Biochemist: The target is a flavin reductase from Micromonospora: MTDIPTIHAPCRPDWSCAACKQEWPCVVRKQQLKYLYQGNPVELGNQLRALMEQAGADLPALTEEQLADRFIGWSERPIATPDHS

The starting antibody Fv, numbered sequentially along each chain, is: VH: QVQLVQSGAEVKKPGSSVKVSCKASGGTFRRYIISWVRQAPGQGLEWMGGIIILSGRTNYAQKFQGRVTITADESTSTAYMELSSLRSEDTAVYYCARGPFTLEGFYGFDVWGQGTMVTVSS VL: QSVLTQPPSVSGAPGQRVTISCTGGNSNIGAGNGVHWYQQLPGAAPKLLIYGNSNRPSGVPDRFSGSQSGTSASLAITGLQADDEADYYCQSSDESLTNIFFGGGTQLTVL

Structural biologist: Every structure and change in binding here is predicted rather than measured.

Biochemist: The first trial makes heavy R57S, N59Y, F101K and L103V. On the target, R57 contacts Y35 and Q38, N59 bonds to Y35, and F101 covers L36 and Y37. L103 nestles among L33, Q47, L48 and L51, its backbone bonding to R29. Is the variant predicted to be less sticky?

Structural biologist: Yes, much less. No reliable pose emerges. Shortening leucine and putting charge against a greasy patch may both hurt.

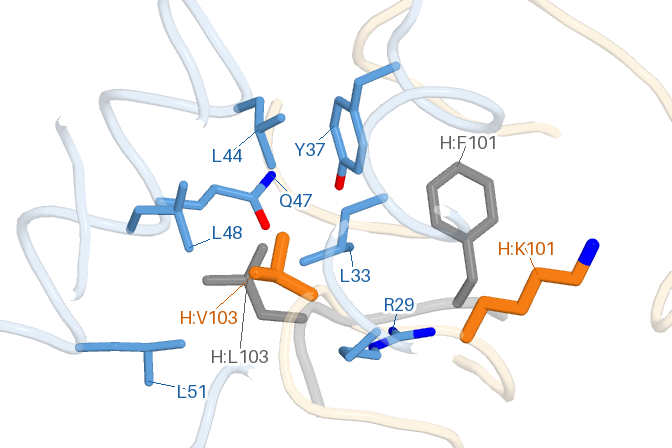
Heavy L103V and F101K near target L33, Y37 and L51, with old side chains gray, new ones orange and target residues blue. Here and below, any dashes link polar atoms that lie close in one sampled model; only those that persist from model to model count as bonds in the text.

Biochemist: Back on the starting design, take heavy I52V, L54M and R57K with light G34E. I52 rests on target Y35 and L36, L54 on Y37 and N40, and G34 grazes I7. Does the model hold on as well?

Structural biologist: No, less well. M54 reaches target E43, but hydrogen bonds to N40 and Q38 disappear, and the smaller V52 only brushes L36, probably loosening the fit.

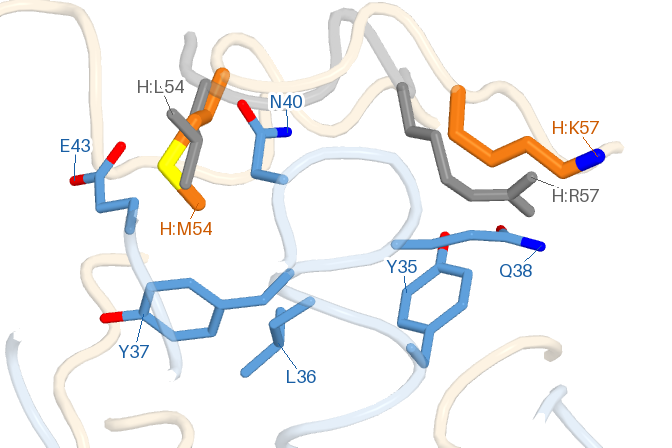
Heavy L54M and R57K beside target Y35, Q38 and N40.

Biochemist: Is predicted complex formation favoured by heavy I52M, S55V and F101L? S55 lies against target Q38.

Structural biologist: Disfavoured. V55 meets target Y37, but M52 hardly reaches L36 and L101 loses steady contact. Leucine may lack the ring's reach.

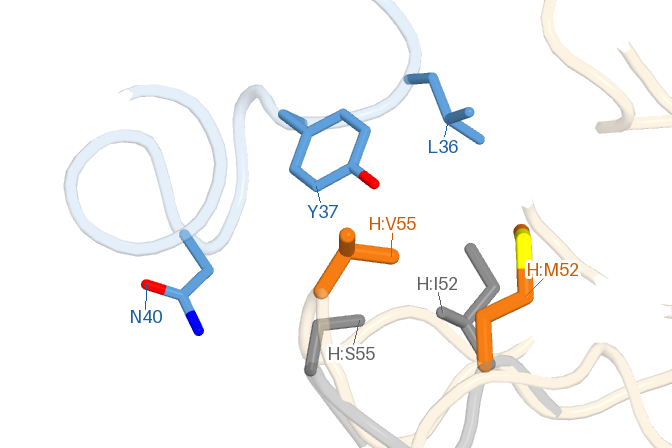
Heavy S55V and I52M near target L36, Y37 and N40, with the old binder overlaid on the new pose.

Biochemist: Are heavy S55P and F101W with light N53A expected to reinforce the interaction? N53 hydrogen-bonds to target T6.

Structural biologist: No, they likely undermine it. W101 keeps target L36 but not Y37, and P55 meets Y37 and N40. The T6 bond goes, as does heavy R30's bond to N40, so polar losses may be responsible.

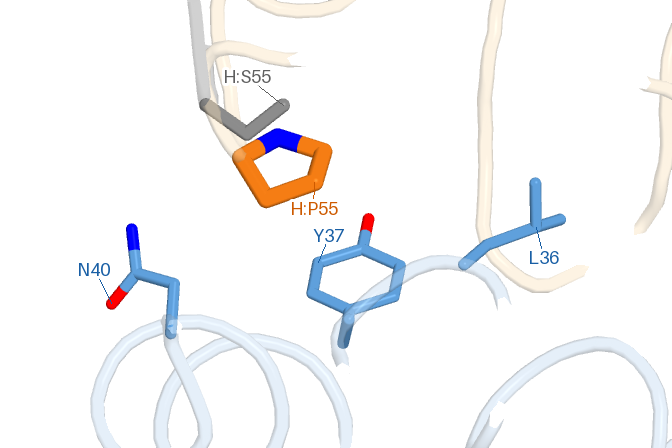
Heavy S55P near target L36, Y37 and N40, with the old binder overlaid on the new pose.

Biochemist: Do heavy R31Y and L103N with light T98V improve or spoil predicted binding? R31 pairs with target E43 and touches Y37 and Q47; T98 leans on Y35.

Structural biologist: They spoil it badly, leaving no dependable pose. Tyrosine cannot form the salt bridge, and polar asparagine probably suits the leucine-lined pocket poorly.

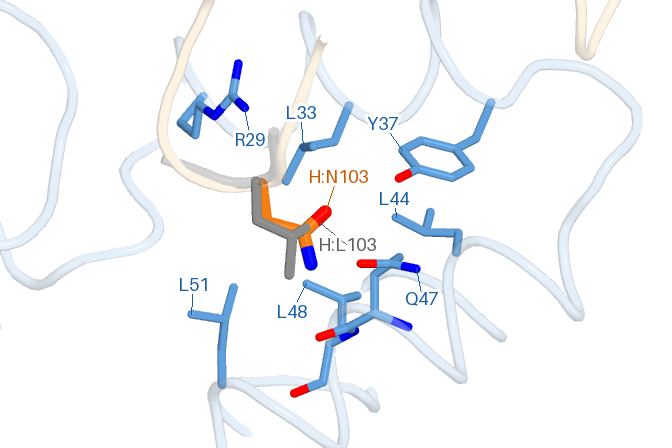
Heavy L103N with target L33, L48 and L51.

Biochemist: In the model, do heavy R30Y, R57Y and F101Y tighten or loosen the complex? R30 bonds to target N40 and pairs with E43.

Structural biologist: They loosen it. Y101 preserves the ring's packing, but Y30 disengages and Y57 keeps only target Y35. Losing the arginines' polar contacts seems the likelier cause.

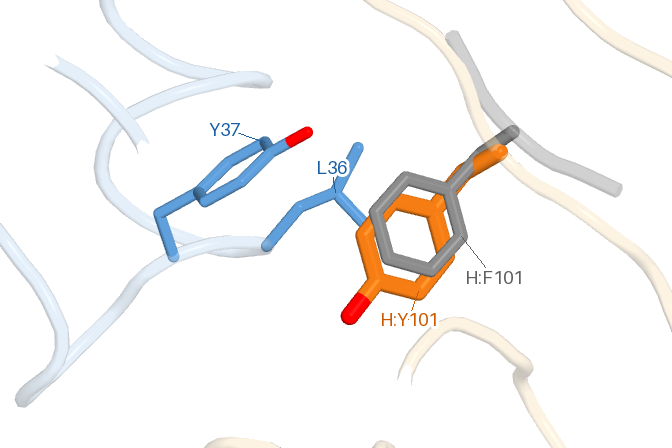
Heavy F101Y beside target L36 and Y37.

Biochemist: Next come heavy T102I, L103Q and E104D with light G34S. T102's backbone bonds to target R29, while E104 touches P10 and pairs with R12. Is the modelled binder less sticky?

Structural biologist: Yes, far less, with no convincing pose. Glutamine brings polarity into the pocket, and the shorter aspartate may struggle to reach R12.

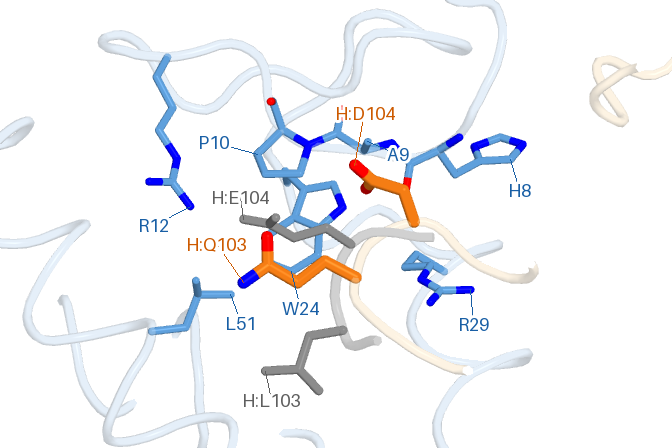
Heavy L103Q and E104D near target R12, R29 and L51, with the variant overlaid on the earlier pose.

Biochemist: With heavy T102G and light A31D and N33F, is the predicted hold as good? A31 skims target H8, and N33 bonds to Q32.

Structural biologist: No, it is weaker. G102 keeps the backbone bond, which needs no side chain, and D31 makes no lasting contact. Phenylalanine cannot bond to Q32, and heavy R30 loses target E43; either could contribute.

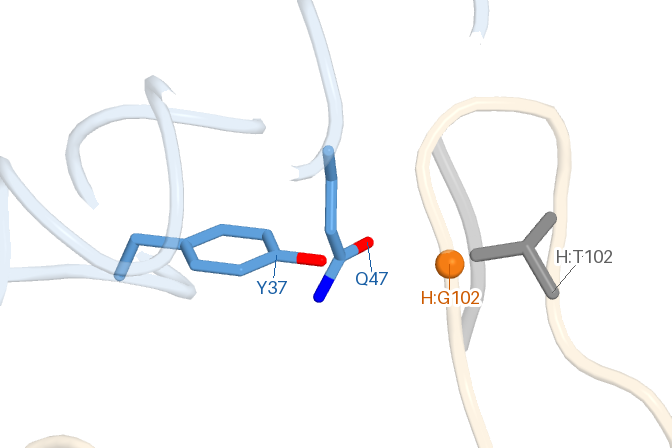
Heavy T102G near target Y37 and Q47.

Biochemist: Consider heavy P100R and F101W with light N33D and S96F. P100 has no steady contact, and S96 just brushes target Y35. Does the model favour complex formation?

Structural biologist: It does, and this becomes the current lead. D33 pairs with target R29, F96 lies against Q31 and Q32, and W101 covers L36 and Y37; R100 stays uninvolved. Complementary charge and added surface plausibly outweigh the lost backbone bonds to R29. Tryptophan also appeared in a losing trial, so its own contribution is unclear.

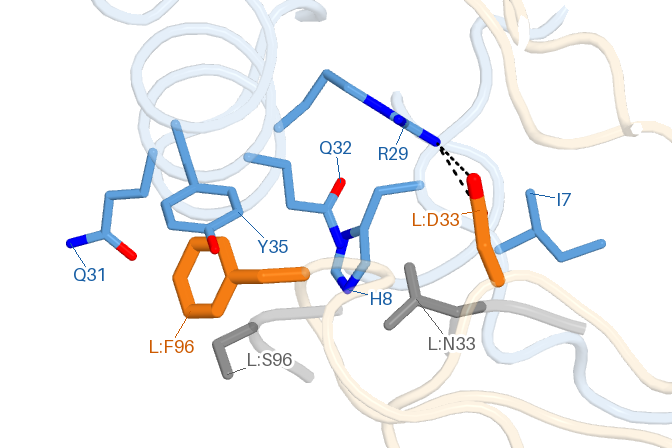
Light N33D and S96F near target R29, Q31 and Q32.

Biochemist: On that lead, are heavy L103N and light G30A and G34I likely to reinforce the interaction? L103 now also touches target Y37, and the glycines graze T6 and I7 respectively.

Structural biologist: No, they are predicted to undermine it severely. I34 gains packing on I7, but N103 retains only L51, the pose shifts, and salt bridges to target R12 and R29 break. Lost hydrophobic anchoring could explain that.

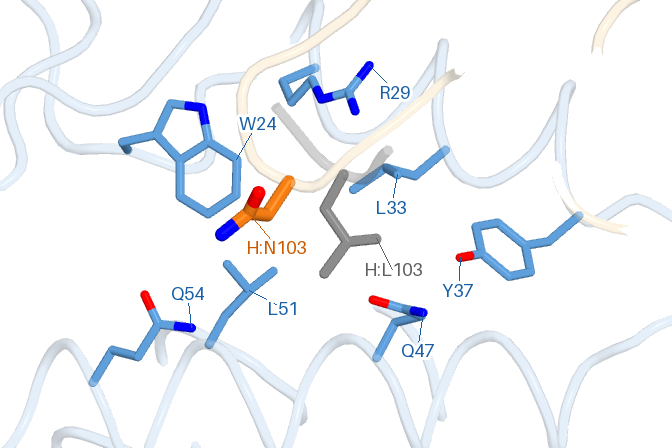
Heavy L103N among target L33, Y37 and L51.

Biochemist: What about heavy S55N with light G30Q and G52L? In the current lead, S55 only skims target L36, Q38 and N40, and G52 skims I7. Does predicted binding improve or suffer?

Structural biologist: It improves, and all these changes carry forward. N55 hydrogen-bonds to the target backbone at Y35 and L36, which valine and proline side chains cannot do. L52 supplies a nonpolar partner for I7. Both may help; Q30 makes no steady contact.

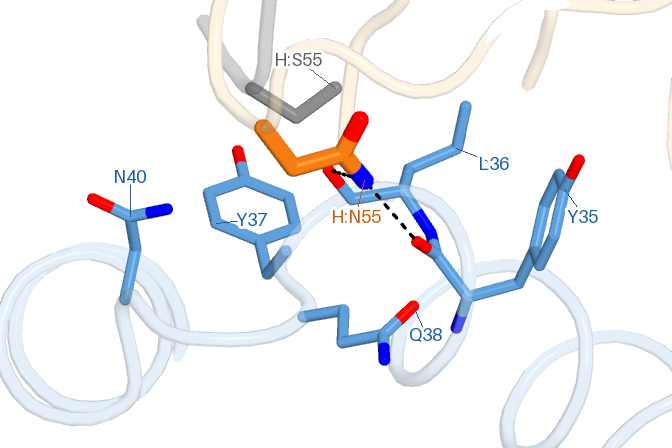
Heavy S55N beside target Y35, L36 and Q38.

Biochemist: Do heavy R31K and G99L with light G32S tighten or loosen the modelled complex? R31 still engages target Y37 and E43, G99 has no stable contact, and G32 brushes T6, I7 and H8.

Structural biologist: They tighten it, giving a new current lead. The new residues' contacts don't explain why: K31 loses the salt bridge, and none touches the target more than lightly. Heavy T102 and L103 regain backbone bonds to target R29, so L99 may reposition their loop.

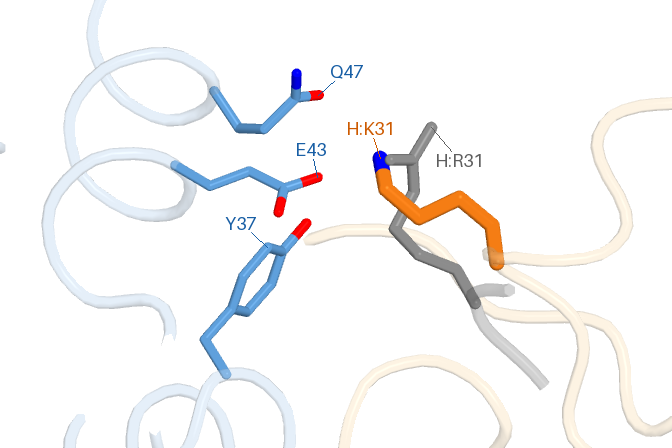
Heavy R31K near target Y37, E43 and Q47.

Biochemist: Now heavy N59Y and L103Y with light S32D. N59 still bonds to target Y35, L103 occupies its pocket, and S32 grazes T6 and I7. Is predicted stickiness reduced?

Structural biologist: Yes, greatly, and no trustworthy pose remains. Tyrosine may overfill the pocket, though N59Y also featured in an earlier large loss.

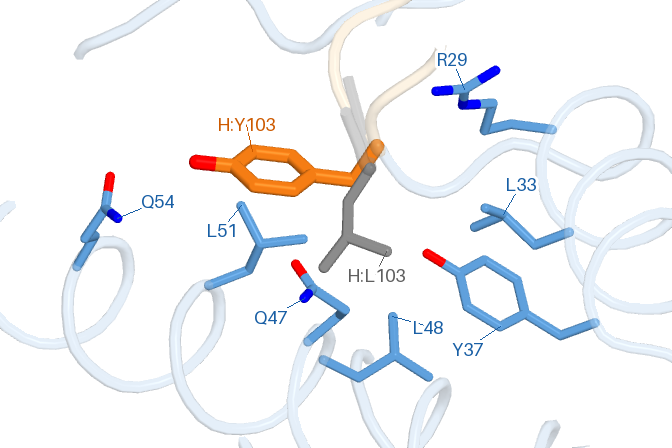
Heavy L103Y with target Y37, L48 and L51.

Biochemist: Does the model hold on as well with heavy K31R and L54F plus light E95Q? K31 lightly touches target Y37, E43 and Q47, L54 rests on Y37, and E95's backbone bonds to Q32.

Structural biologist: No, far less well. Yet R31 recovers E43, F54 spreads over L36, Y37 and N40, and Q95 keeps its bond. Heavy R30 loses its N40 bond, but the contacts don't account for so large a drop.

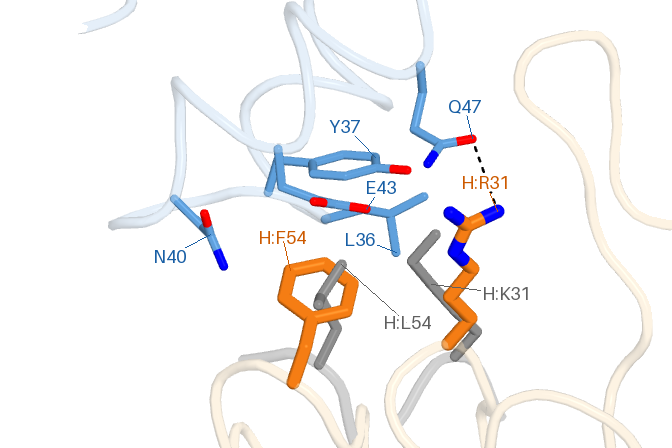
Heavy L54F and K31R near target Y37, N40 and E43.

Biochemist: Is complex formation predicted to be favoured by heavy Y32M and L103A with light T98P? Y32 has no steady contact, L103 sits in the pocket, and T98 barely reaches target Y35.

Structural biologist: Disfavoured. M32 and P98 make no lasting contact, and light F96 loses target Q32 and Y35. A103 keeps the backbone bond to R29 but gives up the packing, suggesting that bond alone is insufficient.

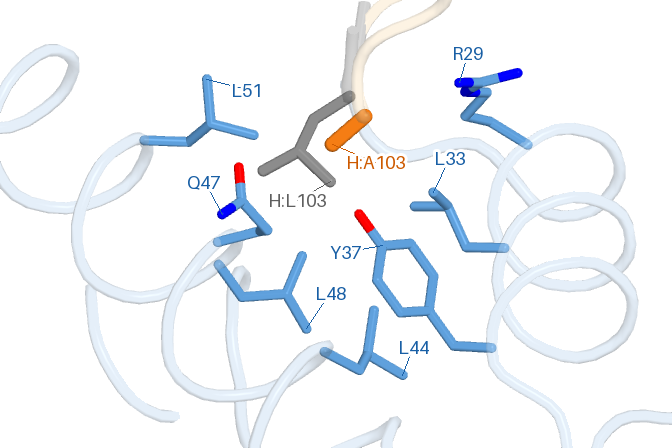
Heavy L103A with target R29, L48 and L51.

Biochemist: Which design comes out best overall?

Structural biologist: The one carrying heavy R31K, S55N, G99L, P100R and F101W with light G30Q, G32S, N33D, G52L and S96F. It is predicted to bind far better than the start, with a confidently modelled interface: VH: QVQLVQSGAEVKKPGSSVKVSCKASGGTFRKYIISWVRQAPGQGLEWMGGIIILNGRTNYAQKFQGRVTITADESTSTAYMELSSLRSEDTAVYYCARLRWTLEGFYGFDVWGQGTMVTVSS VL: QSVLTQPPSVSGAPGQRVTISCTGGNSNIQASDGVHWYQQLPGAAPKLLIYLNSNRPSGVPDRFSGSQSGTSASLAITGLQADDEADYYCQSSDEFLTNIFFGGGTQLTVL

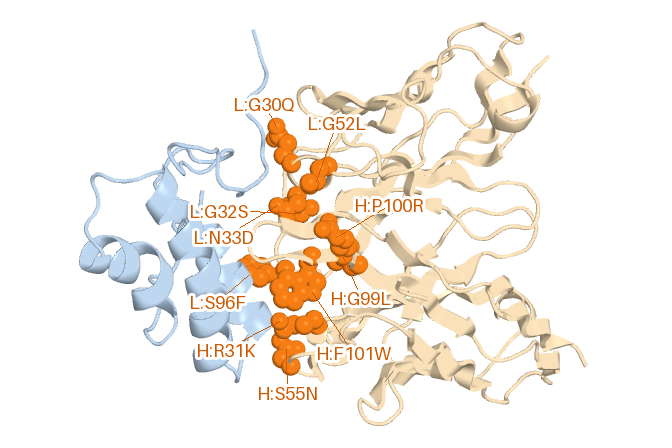
The final complex, with target pale blue, binder pale orange and changed side chains as orange spheres.

Biochemist: So what does this target want?

Structural biologist: The predictions favour leucine at heavy 103, against target Y37, Q47, L48 and L51, and an aromatic at heavy 101 over L36 and Y37. Nonpolar heavy I52, light F96 and light L52 cover target Y35 and L36, Q31 and Q32, and I7 respectively.

Around that core, they favour charge pairing, heavy R30 with target E43 and heavy E104 with R12, plus hydrogen bonds from heavy N55, R57 and N59 along target Y35 to Q38. Light D33 stays, though its salt bridge is absent from the final model.

Avoid smaller, polar or bulkier residues at heavy 103, and be wary of stripping those polar partners or assuming extra contacts always help. Since changes always came in groups, each individual preference remains an inference.